The target was a response regulatory domain-containing protein from Sphingomonadales.

Target sequence: MSCDYDGRGADGVMADSKGREREGMAEGKSILVVEDEAMIGMMLEDYLETLGYRLHGIAMSVDDACDQARQGGFDAALIDCNLQGEKSWPVADILAERGVPFVFATGGMADDLPQQHASRPTLAKPFTIGAVERALGKVLAAG

Starting minibinder sequence: PSPRERRRERRRLLNAFLADQMIAAYAREHGGDPARLERIRAEALRFLEENPDASHDEKFEHVERLLYQ

Co-folded model of the target and the binder:
Amino acid sequence: MSCDYDGRGADGVMADSKGREREGMAEGKSILVVEDEAMIGMMLEDYLETLGYRLHGIAMSVDDACDQARQGGFDAALIDCNLQGEKSWPVADILAERGVPFVFATGGMADDLPQQHASRPTLAKPFTIGAVERALGKVLAAG
Amino acid sequence: PSPRERRRERRRLLNAFLADQMIAAYAREHGGDPARLERIRAEALRFLEENPDASHDEKFEHVERLLYQ
């Protein structure tokens, strides 16, 4: 898979302690993960650590995710569209209201985003670490 | 078990989960003979165990190659 040419904004090349150049803009940013499958949560924890992000926490229900979204304290979120049979739209609504960037994770082609979130970036499962890196980098750069 | 052993066990579990997710996605889209898919799973896991220095991209690409041969 070739590098995404999405115009990540850093001038020049920045190396981190792991030698990740240009892709290491994640340093210190904390990410809320909203995911109800434990193995996916573990995989995302591993990916975030490898990419230089900090895991804020893993919310496994809409109610917990809404509570954490209201409390804040993280820089972005990766939220599954479906949590235990419920849609995560209320979580997305709170994040949007508070100006916190986020990416939807989808389990398939049938996920219809509500109109207020139609332009939000999405990741199809199964994720690659590169896809997670690009999606989070994009939403954090936009702001 | 030691912290090093726990990290290896976690890595082994996550590698198996990655392979299983990729195989399931392939099967949903293309179908496939279950016996072939199980052989691909076994080969994927052997590669991942034998190549601990492989990057995540290399792991993903290898499993993808096995599925789409």

All structures and binding effects described here were computed, and none was measured.

## Trial 1

L18D and H56E together gave a predicted loss relative to the parent sequence, here the starting design. Binder Leu18, in helix 1, had grazed target Tyr47, while His56, in helix 3, had hydrogen-bonded to that tyrosine and rested against it, Thr128 and Ile129. The variant could not be placed reliably. Two carboxylates may have been poorly suited to this largely nonpolar surface, and neither substitution was kept.

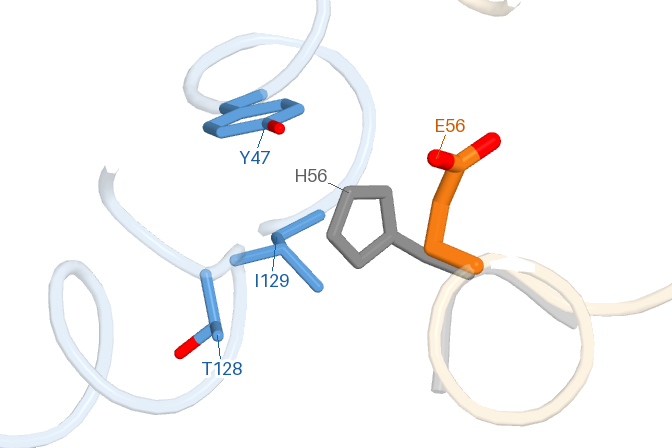
H56E overlaid on the parent pose near target Tyr47, Thr128 and Ile129, with the old side chain gray, the new one orange and target residues blue. Dashes in these pictures mark polar contacts in a single prediction; the text counts only contacts that most of the models share.

## Trial 2

With R10W and L18P, the design was expected to be a weaker binder and was set aside. Binder Arg10, in helix 1, had formed a salt bridge with target Glu45 and lain against Met42, hydrogen-bonding to its backbone. No dependable pose emerged. Tryptophan cannot form that salt bridge, and proline at position 18 could have disrupted the helix; either might account for the result.

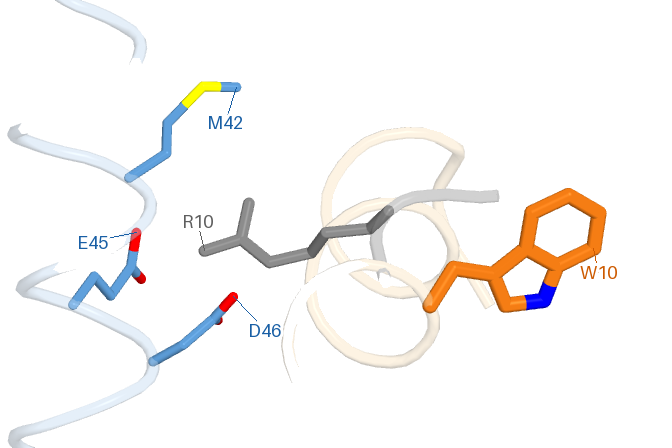
R10W with target Met42, Glu45 and Asp46.

## Trial 3

N15S and M22I, both in helix 1, produced a predicted gain and were carried forward. Binder position 15 had no persistent target contact before or after. Where Met22 had only brushed target Pro126, Ile22 settled against it, as did binder Phe60. Closer nonpolar packing around this loop proline was a plausible cause, although the substitutions were not tested separately.

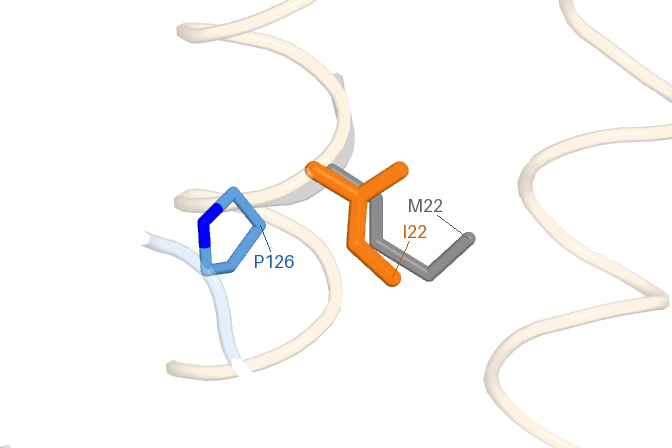
M22I beside target Pro126.

## Trial 4

Combining L14R, L18F and D57S led to a large predicted loss, and the parent sequence was retained. Binder Leu14 had nestled against Met42, Met43 and Asp46 on a target helix, whereas Leu18 and Asp57 had made only glancing contacts. The variant had no reliable pose. A long, charged side chain may have fitted poorly beside the methionines, but the other two substitutions could also have contributed.

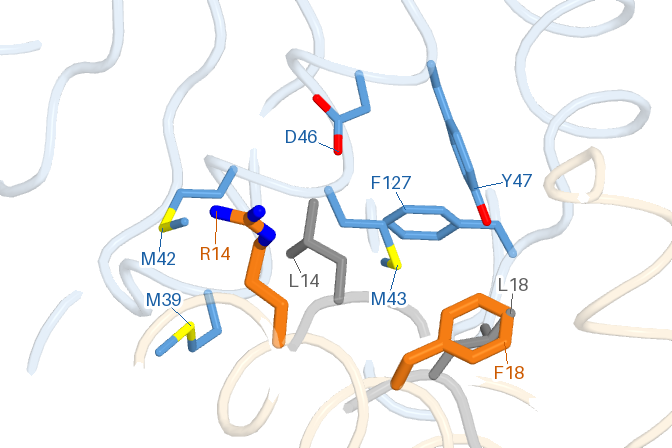
L14R and L18F with target Met39, Met42, Met43, Asp46, Tyr47 and Phe127.

## Trial 5

H56Y alone yielded a large predicted gain and entered the parent sequence. Binder Tyr56 kept the histidine's packing against target Tyr47 and Ile129, and also reached Asp46, with both packing and a hydrogen bond. The longer, hydroxyl-bearing ring apparently suited a site where nonpolar surface adjoined a carboxylate. Binder Arg11 gained a salt bridge to target Asp46 and a hydrogen bond to Thr50, while Arg10 gave up its bonds to Glu45 and the Met42 backbone.

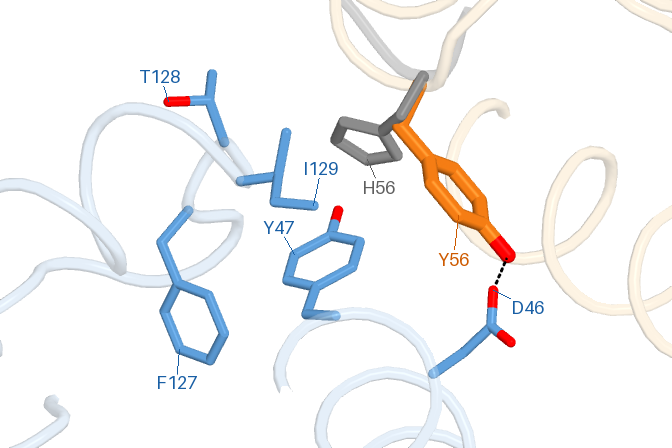
H56Y among target Asp46, Tyr47, Phe127, Thr128 and Ile129.

## Trial 6

R4A left predicted binding essentially unchanged and was not adopted. Neither side chain at this position, near the start of binder helix 1, engaged the target consistently. Small shifts elsewhere, including a new hydrogen bond from binder Asp57 to the target Ile129 backbone and the loss of binder Phe17's contact with Met43, brought no net benefit.

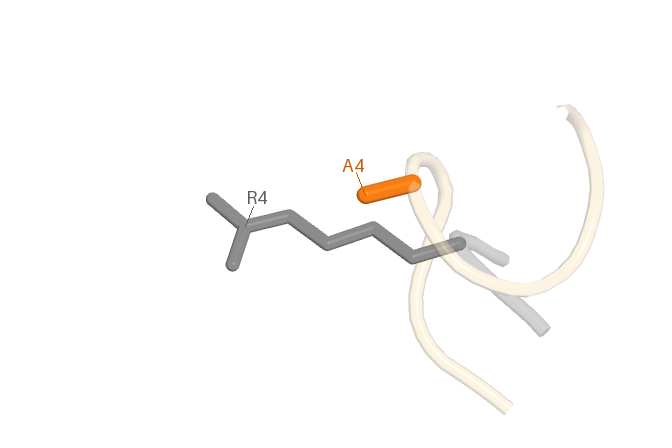
R4A, with no target residue near enough to be drawn.

## Trial 7

The variant carrying L14W, Q21K and F60Q was expected to be a much weaker binder and was discarded. Binder Leu14 had contacted target Met42, Met43 and Asp46, Gln21 had leaned on Pro126, and Phe60 had covered Pro126 and Thr128. No trustworthy pose remained. Added bulk at position 14 and the loss of the ring at position 60 could have disturbed both patches at once.

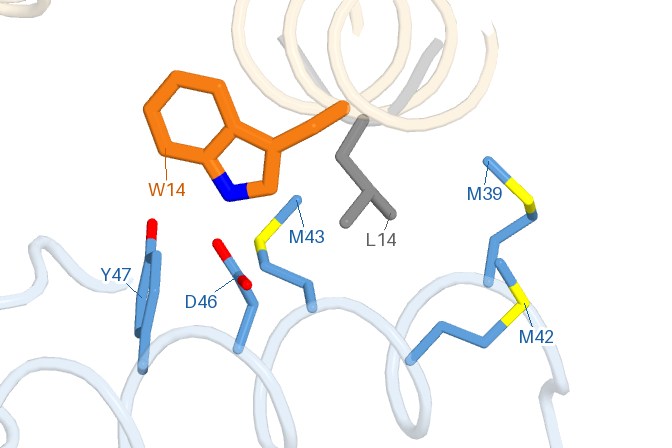
L14W overlaid on the parent pose near target Met39, Met42, Met43, Asp46 and Tyr47.

## Trial 8

L13V, D57N and F60Y gave a predicted loss and were not kept. Binder Val13 lay closer against target Met39 than leucine had. However, Asn57 retained only a faint contact with target Ile129, and Tyr60 contacted Thr128 but no longer Pro126. Reduced contact between helix 3 and this stretch of the target may have outweighed the added packing on Met39.

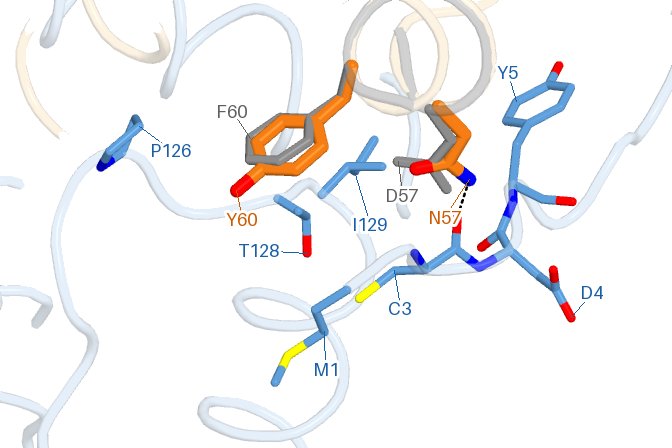
F60Y and D57N, with the parent overlaid on the new pose, near target residues including Pro126, Thr128 and Ile129.

## Trial 9

Pairing R4A with A19V brought a predicted gain, and both joined the parent sequence. Neither helix 1 position held a lasting target contact. Binder Arg7 gained a salt bridge to target Glu49, Asp57 hydrogen-bonded to the Ile129 backbone, and Arg11 stopped packing against Asp46. Because R4A alone had been neutral, A19V was the likelier source, alone or in combination, but the contacts did not show how it acted.

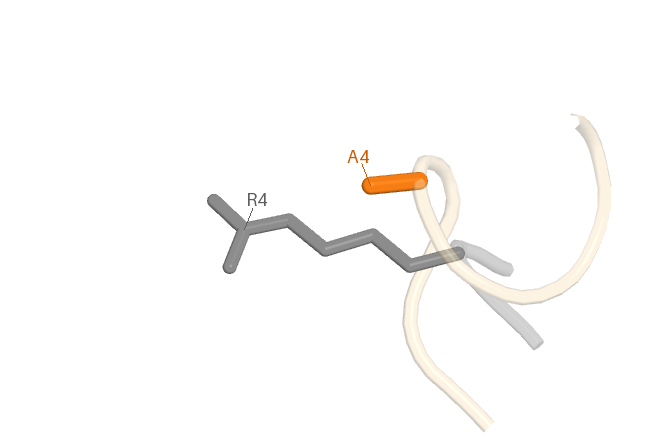
R4A, with no target residue within drawing range.

## Trial 10

Y56K caused a large predicted loss, so tyrosine stayed. Binder Tyr56 had hydrogen-bonded to target Asp46 and rested against both it and Tyr47. Although lysine could in principle pair with the aspartate, the variant could not be positioned with confidence. This suggested that the site needed a flat ring for packing, which a complementary charge could not replace.

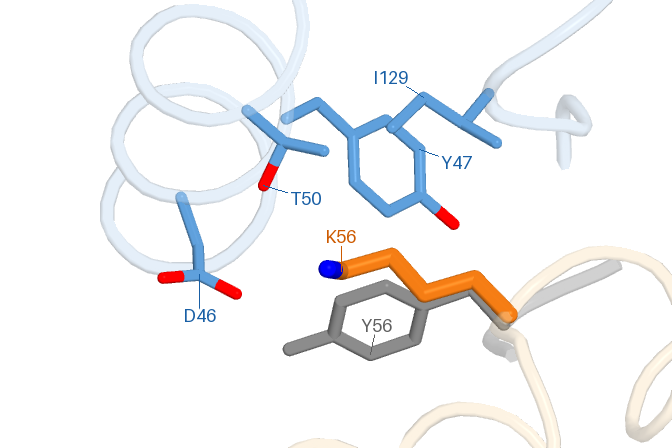
Y56K overlaid on the parent pose near target Asp46, Tyr47, Thr50 and Ile129.

## Trial 11

After F17A and F60Y, the design was expected to be a far weaker binder, and neither was retained. Binder Phe17, in helix 1, had covered target Met39 and Ile40, and Phe60 had contacted Pro126 and Thr128. The variant's pose was unresolved. Alanine was probably too small to cover the nonpolar patch, although Tyr60 had also been part of the predicted loss in trial 8.

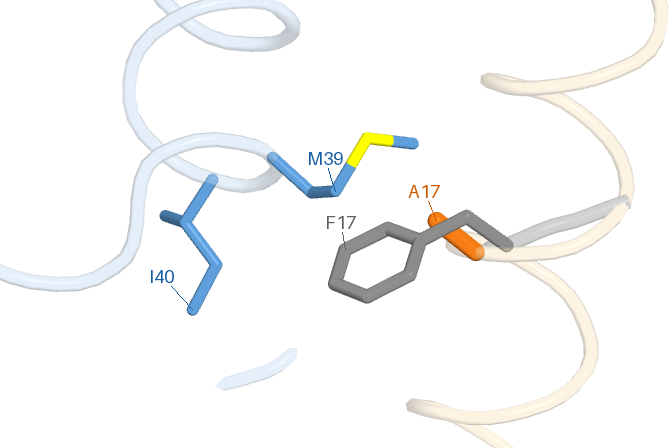
F17A overlaid on the parent pose beside target Met39 and Ile40.

## Trial 12

A4E, R7E and Y56H resulted in a large predicted loss, leaving the parent sequence in place. Binder position 4 remained out of contact. Glu7 lost the arginine's salt bridges to target Asp46 and Glu49 and its hydrogen bond to Thr50, while His56 kept Tyr47 but no longer reached Asp46. Binder Arg10 and Arg11 also each lost a salt bridge. Reversing the charge opposite an acidic helix probably compounded the cost of undoing H56Y.

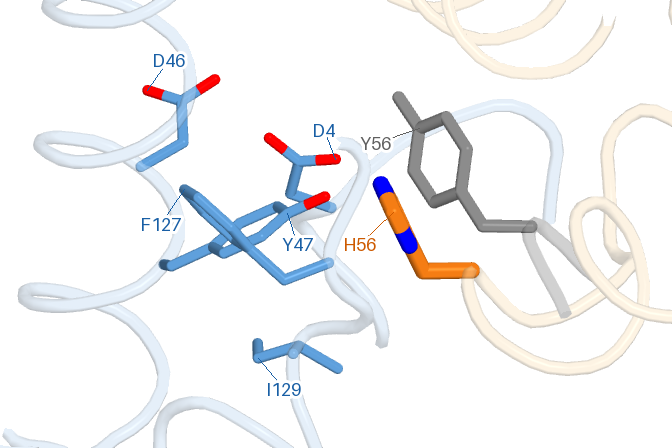
Y56H with target Asp4, Asp46, Tyr47, Phe127 and Ile129.

## Trial 13

For L13P with I22L, the outcome was a predicted loss, and both were dropped. Binder Leu22 sat more closely against target Pro126 than Ile22 had in the parent model, but Pro13 scarcely reached Met39. Binder Arg7 lost its salt bridge to target Glu49, and Asp57 lost its hydrogen bonds to the Ile129 and Gly130 backbone. Proline may have distorted helix 1, which would help explain these distant changes.

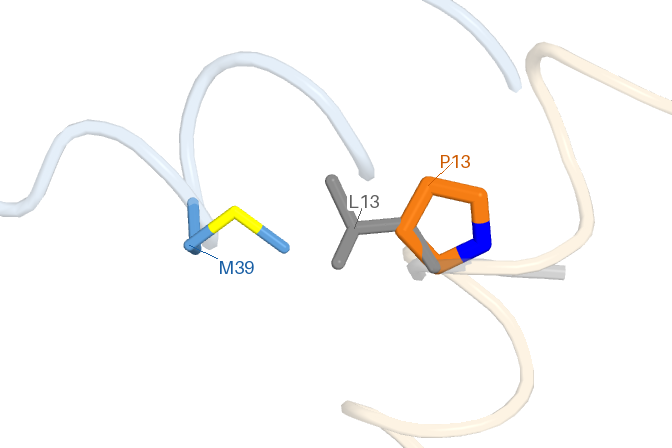
L13P beside target Met39.

## Trial 14

R7K, F47Y and E49R gave a design expected to be a stronger binder, which became the parent sequence. Binder Lys7 kept the salt bridge to target Glu49 but not the arginine's bonds to Asp46 and Thr50. Binder positions 47 and 49, in helix 2, stayed clear of the target. Binder Arg10 switched from target Glu49 to Glu45, Leu14 shifted from Asp46 to Met39, Asp57 gained contact with Thr128, and Arg11 lost its salt bridge to Asp46. These mixed changes did not clearly explain the result or single out one substitution.

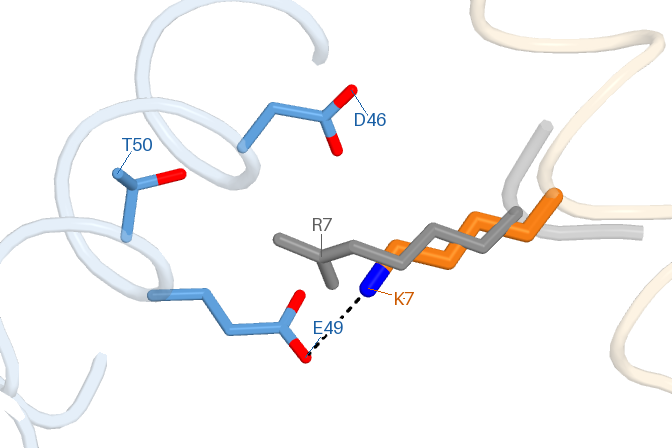
R7K with target Asp46, Glu49 and Thr50.

## Trial 15

F17R and Q21W produced a large predicted loss and were rejected. Binder Phe17 had spanned target Glu37, Met39, Ile40 and Met43, whereas Arg17 held only Met39. Trp21 extended the glutamine's contact with target Pro126 to Ile40, Met43, Lys125 and Phe127, but the pose shifted and binder Asp57 left Thr128. The tryptophan's broader contact apparently did not compensate for losing the phenylalanine, and its bulk may itself have displaced the binder.

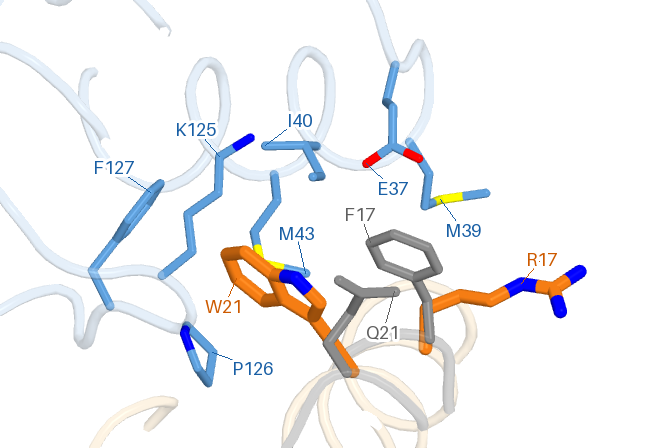
Q21W and F17R with target Glu37, Met39, Ile40, Met43, Lys125, Pro126 and Phe127.

## Trial 16

A variant with L13M, A42R and K59E was expected to be a weaker binder and was not carried forward. Binder Met13 preserved the contact with target Met39, and positions 42 and 59, in helices 2 and 3, had no stable target contact before or after. Binder Leu14 moved from target Met39 to Asp46, and Phe17 and Leu18 both lost Met43. Looser nonpolar packing may have been responsible, although its origin was unclear.

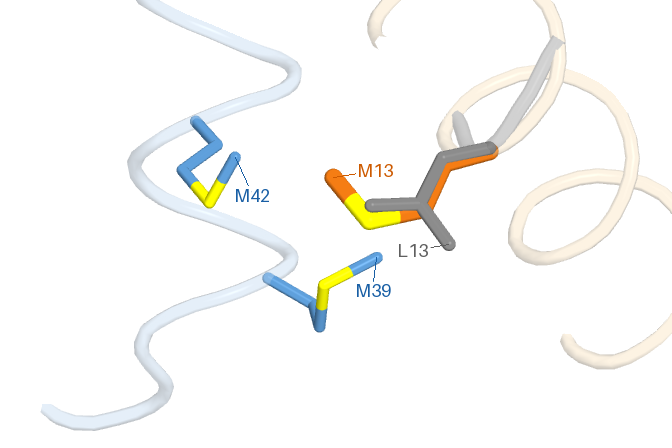
L13M, with the parent overlaid on the new pose, near target Met39 and Met42.

## Trial 17

L13M with E50A made no appreciable difference to predicted binding, and the parent sequence stood. Binder Met13 reached target Met42 as well as Met39, while position 50, in helix 2, remained away from the interface. Methionine thus seemed tolerated at position 13, pointing tentatively to A42R or K59E as the cause of the predicted loss in trial 16.

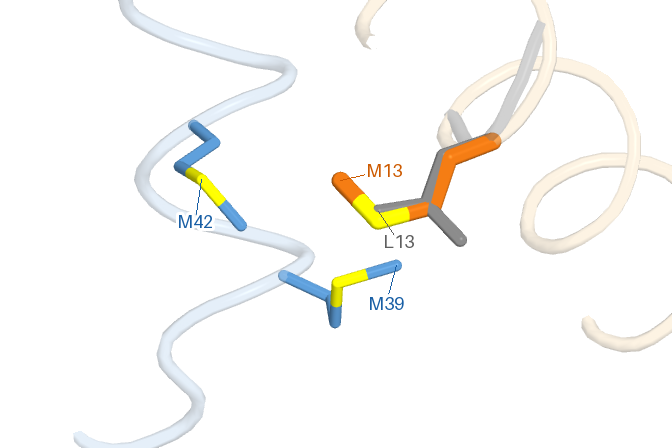
L13M beside target Met39 and Met42, with the parent superimposed on the variant's pose.

## Final design and target preferences

The best design came from trial 14 and carried R4A, R7K, N15S, A19V, M22I, F47Y, E49R and H56Y. It had a confidently modelled interface and was expected to be a much stronger binder than the starting design.

Final sequence: PSPAERKRERRRLLSAFLVDQIIAAYAREHGGDPARLERIRAEALRYLRENPDASYDEKFEHVERLLYQ

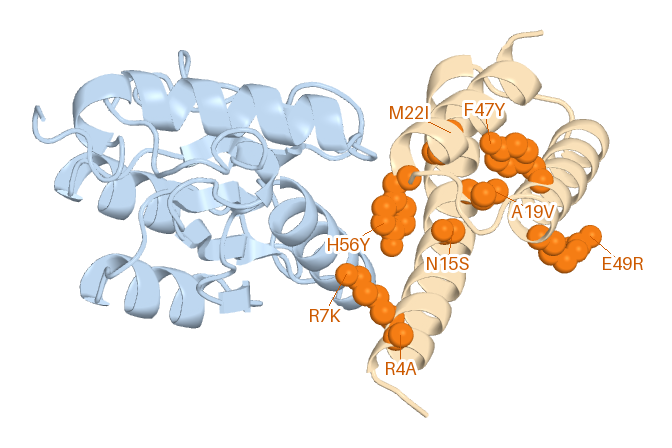
The final complex, with the target pale blue, the binder pale orange and side chains that differ from the start as orange spheres.

The predictions favored an interface built from binder helices 1 and 3. On helix 1, aliphatic residues at positions 13, 14 and 18 and phenylalanine at 17 covered the target patch formed by Met39, Ile40, Met42 and Met43, while Gln21 and Ile22 met Pro126. Basic residues at binder positions 7 and 10 complemented target Glu45, Asp46 and Glu49.

On helix 3, the best-supported preference was tyrosine at position 56, combining ring packing on target Tyr47 and Ile129 with a hydrogen bond to Asp46. Binder Asp57 hydrogen-bonded to the backbone of target Ile129 and Gly130, and Phe60 covered the loop from Pro126 to Thr128.

The predictions disfavored lysine or histidine in place of binder Tyr56. On weaker evidence, drawn from combined substitutions, they also argued against proline within helix 1, an acidic residue at position 7, charge or added bulk at 14 and 18, and replacement of either Phe17 or Phe60.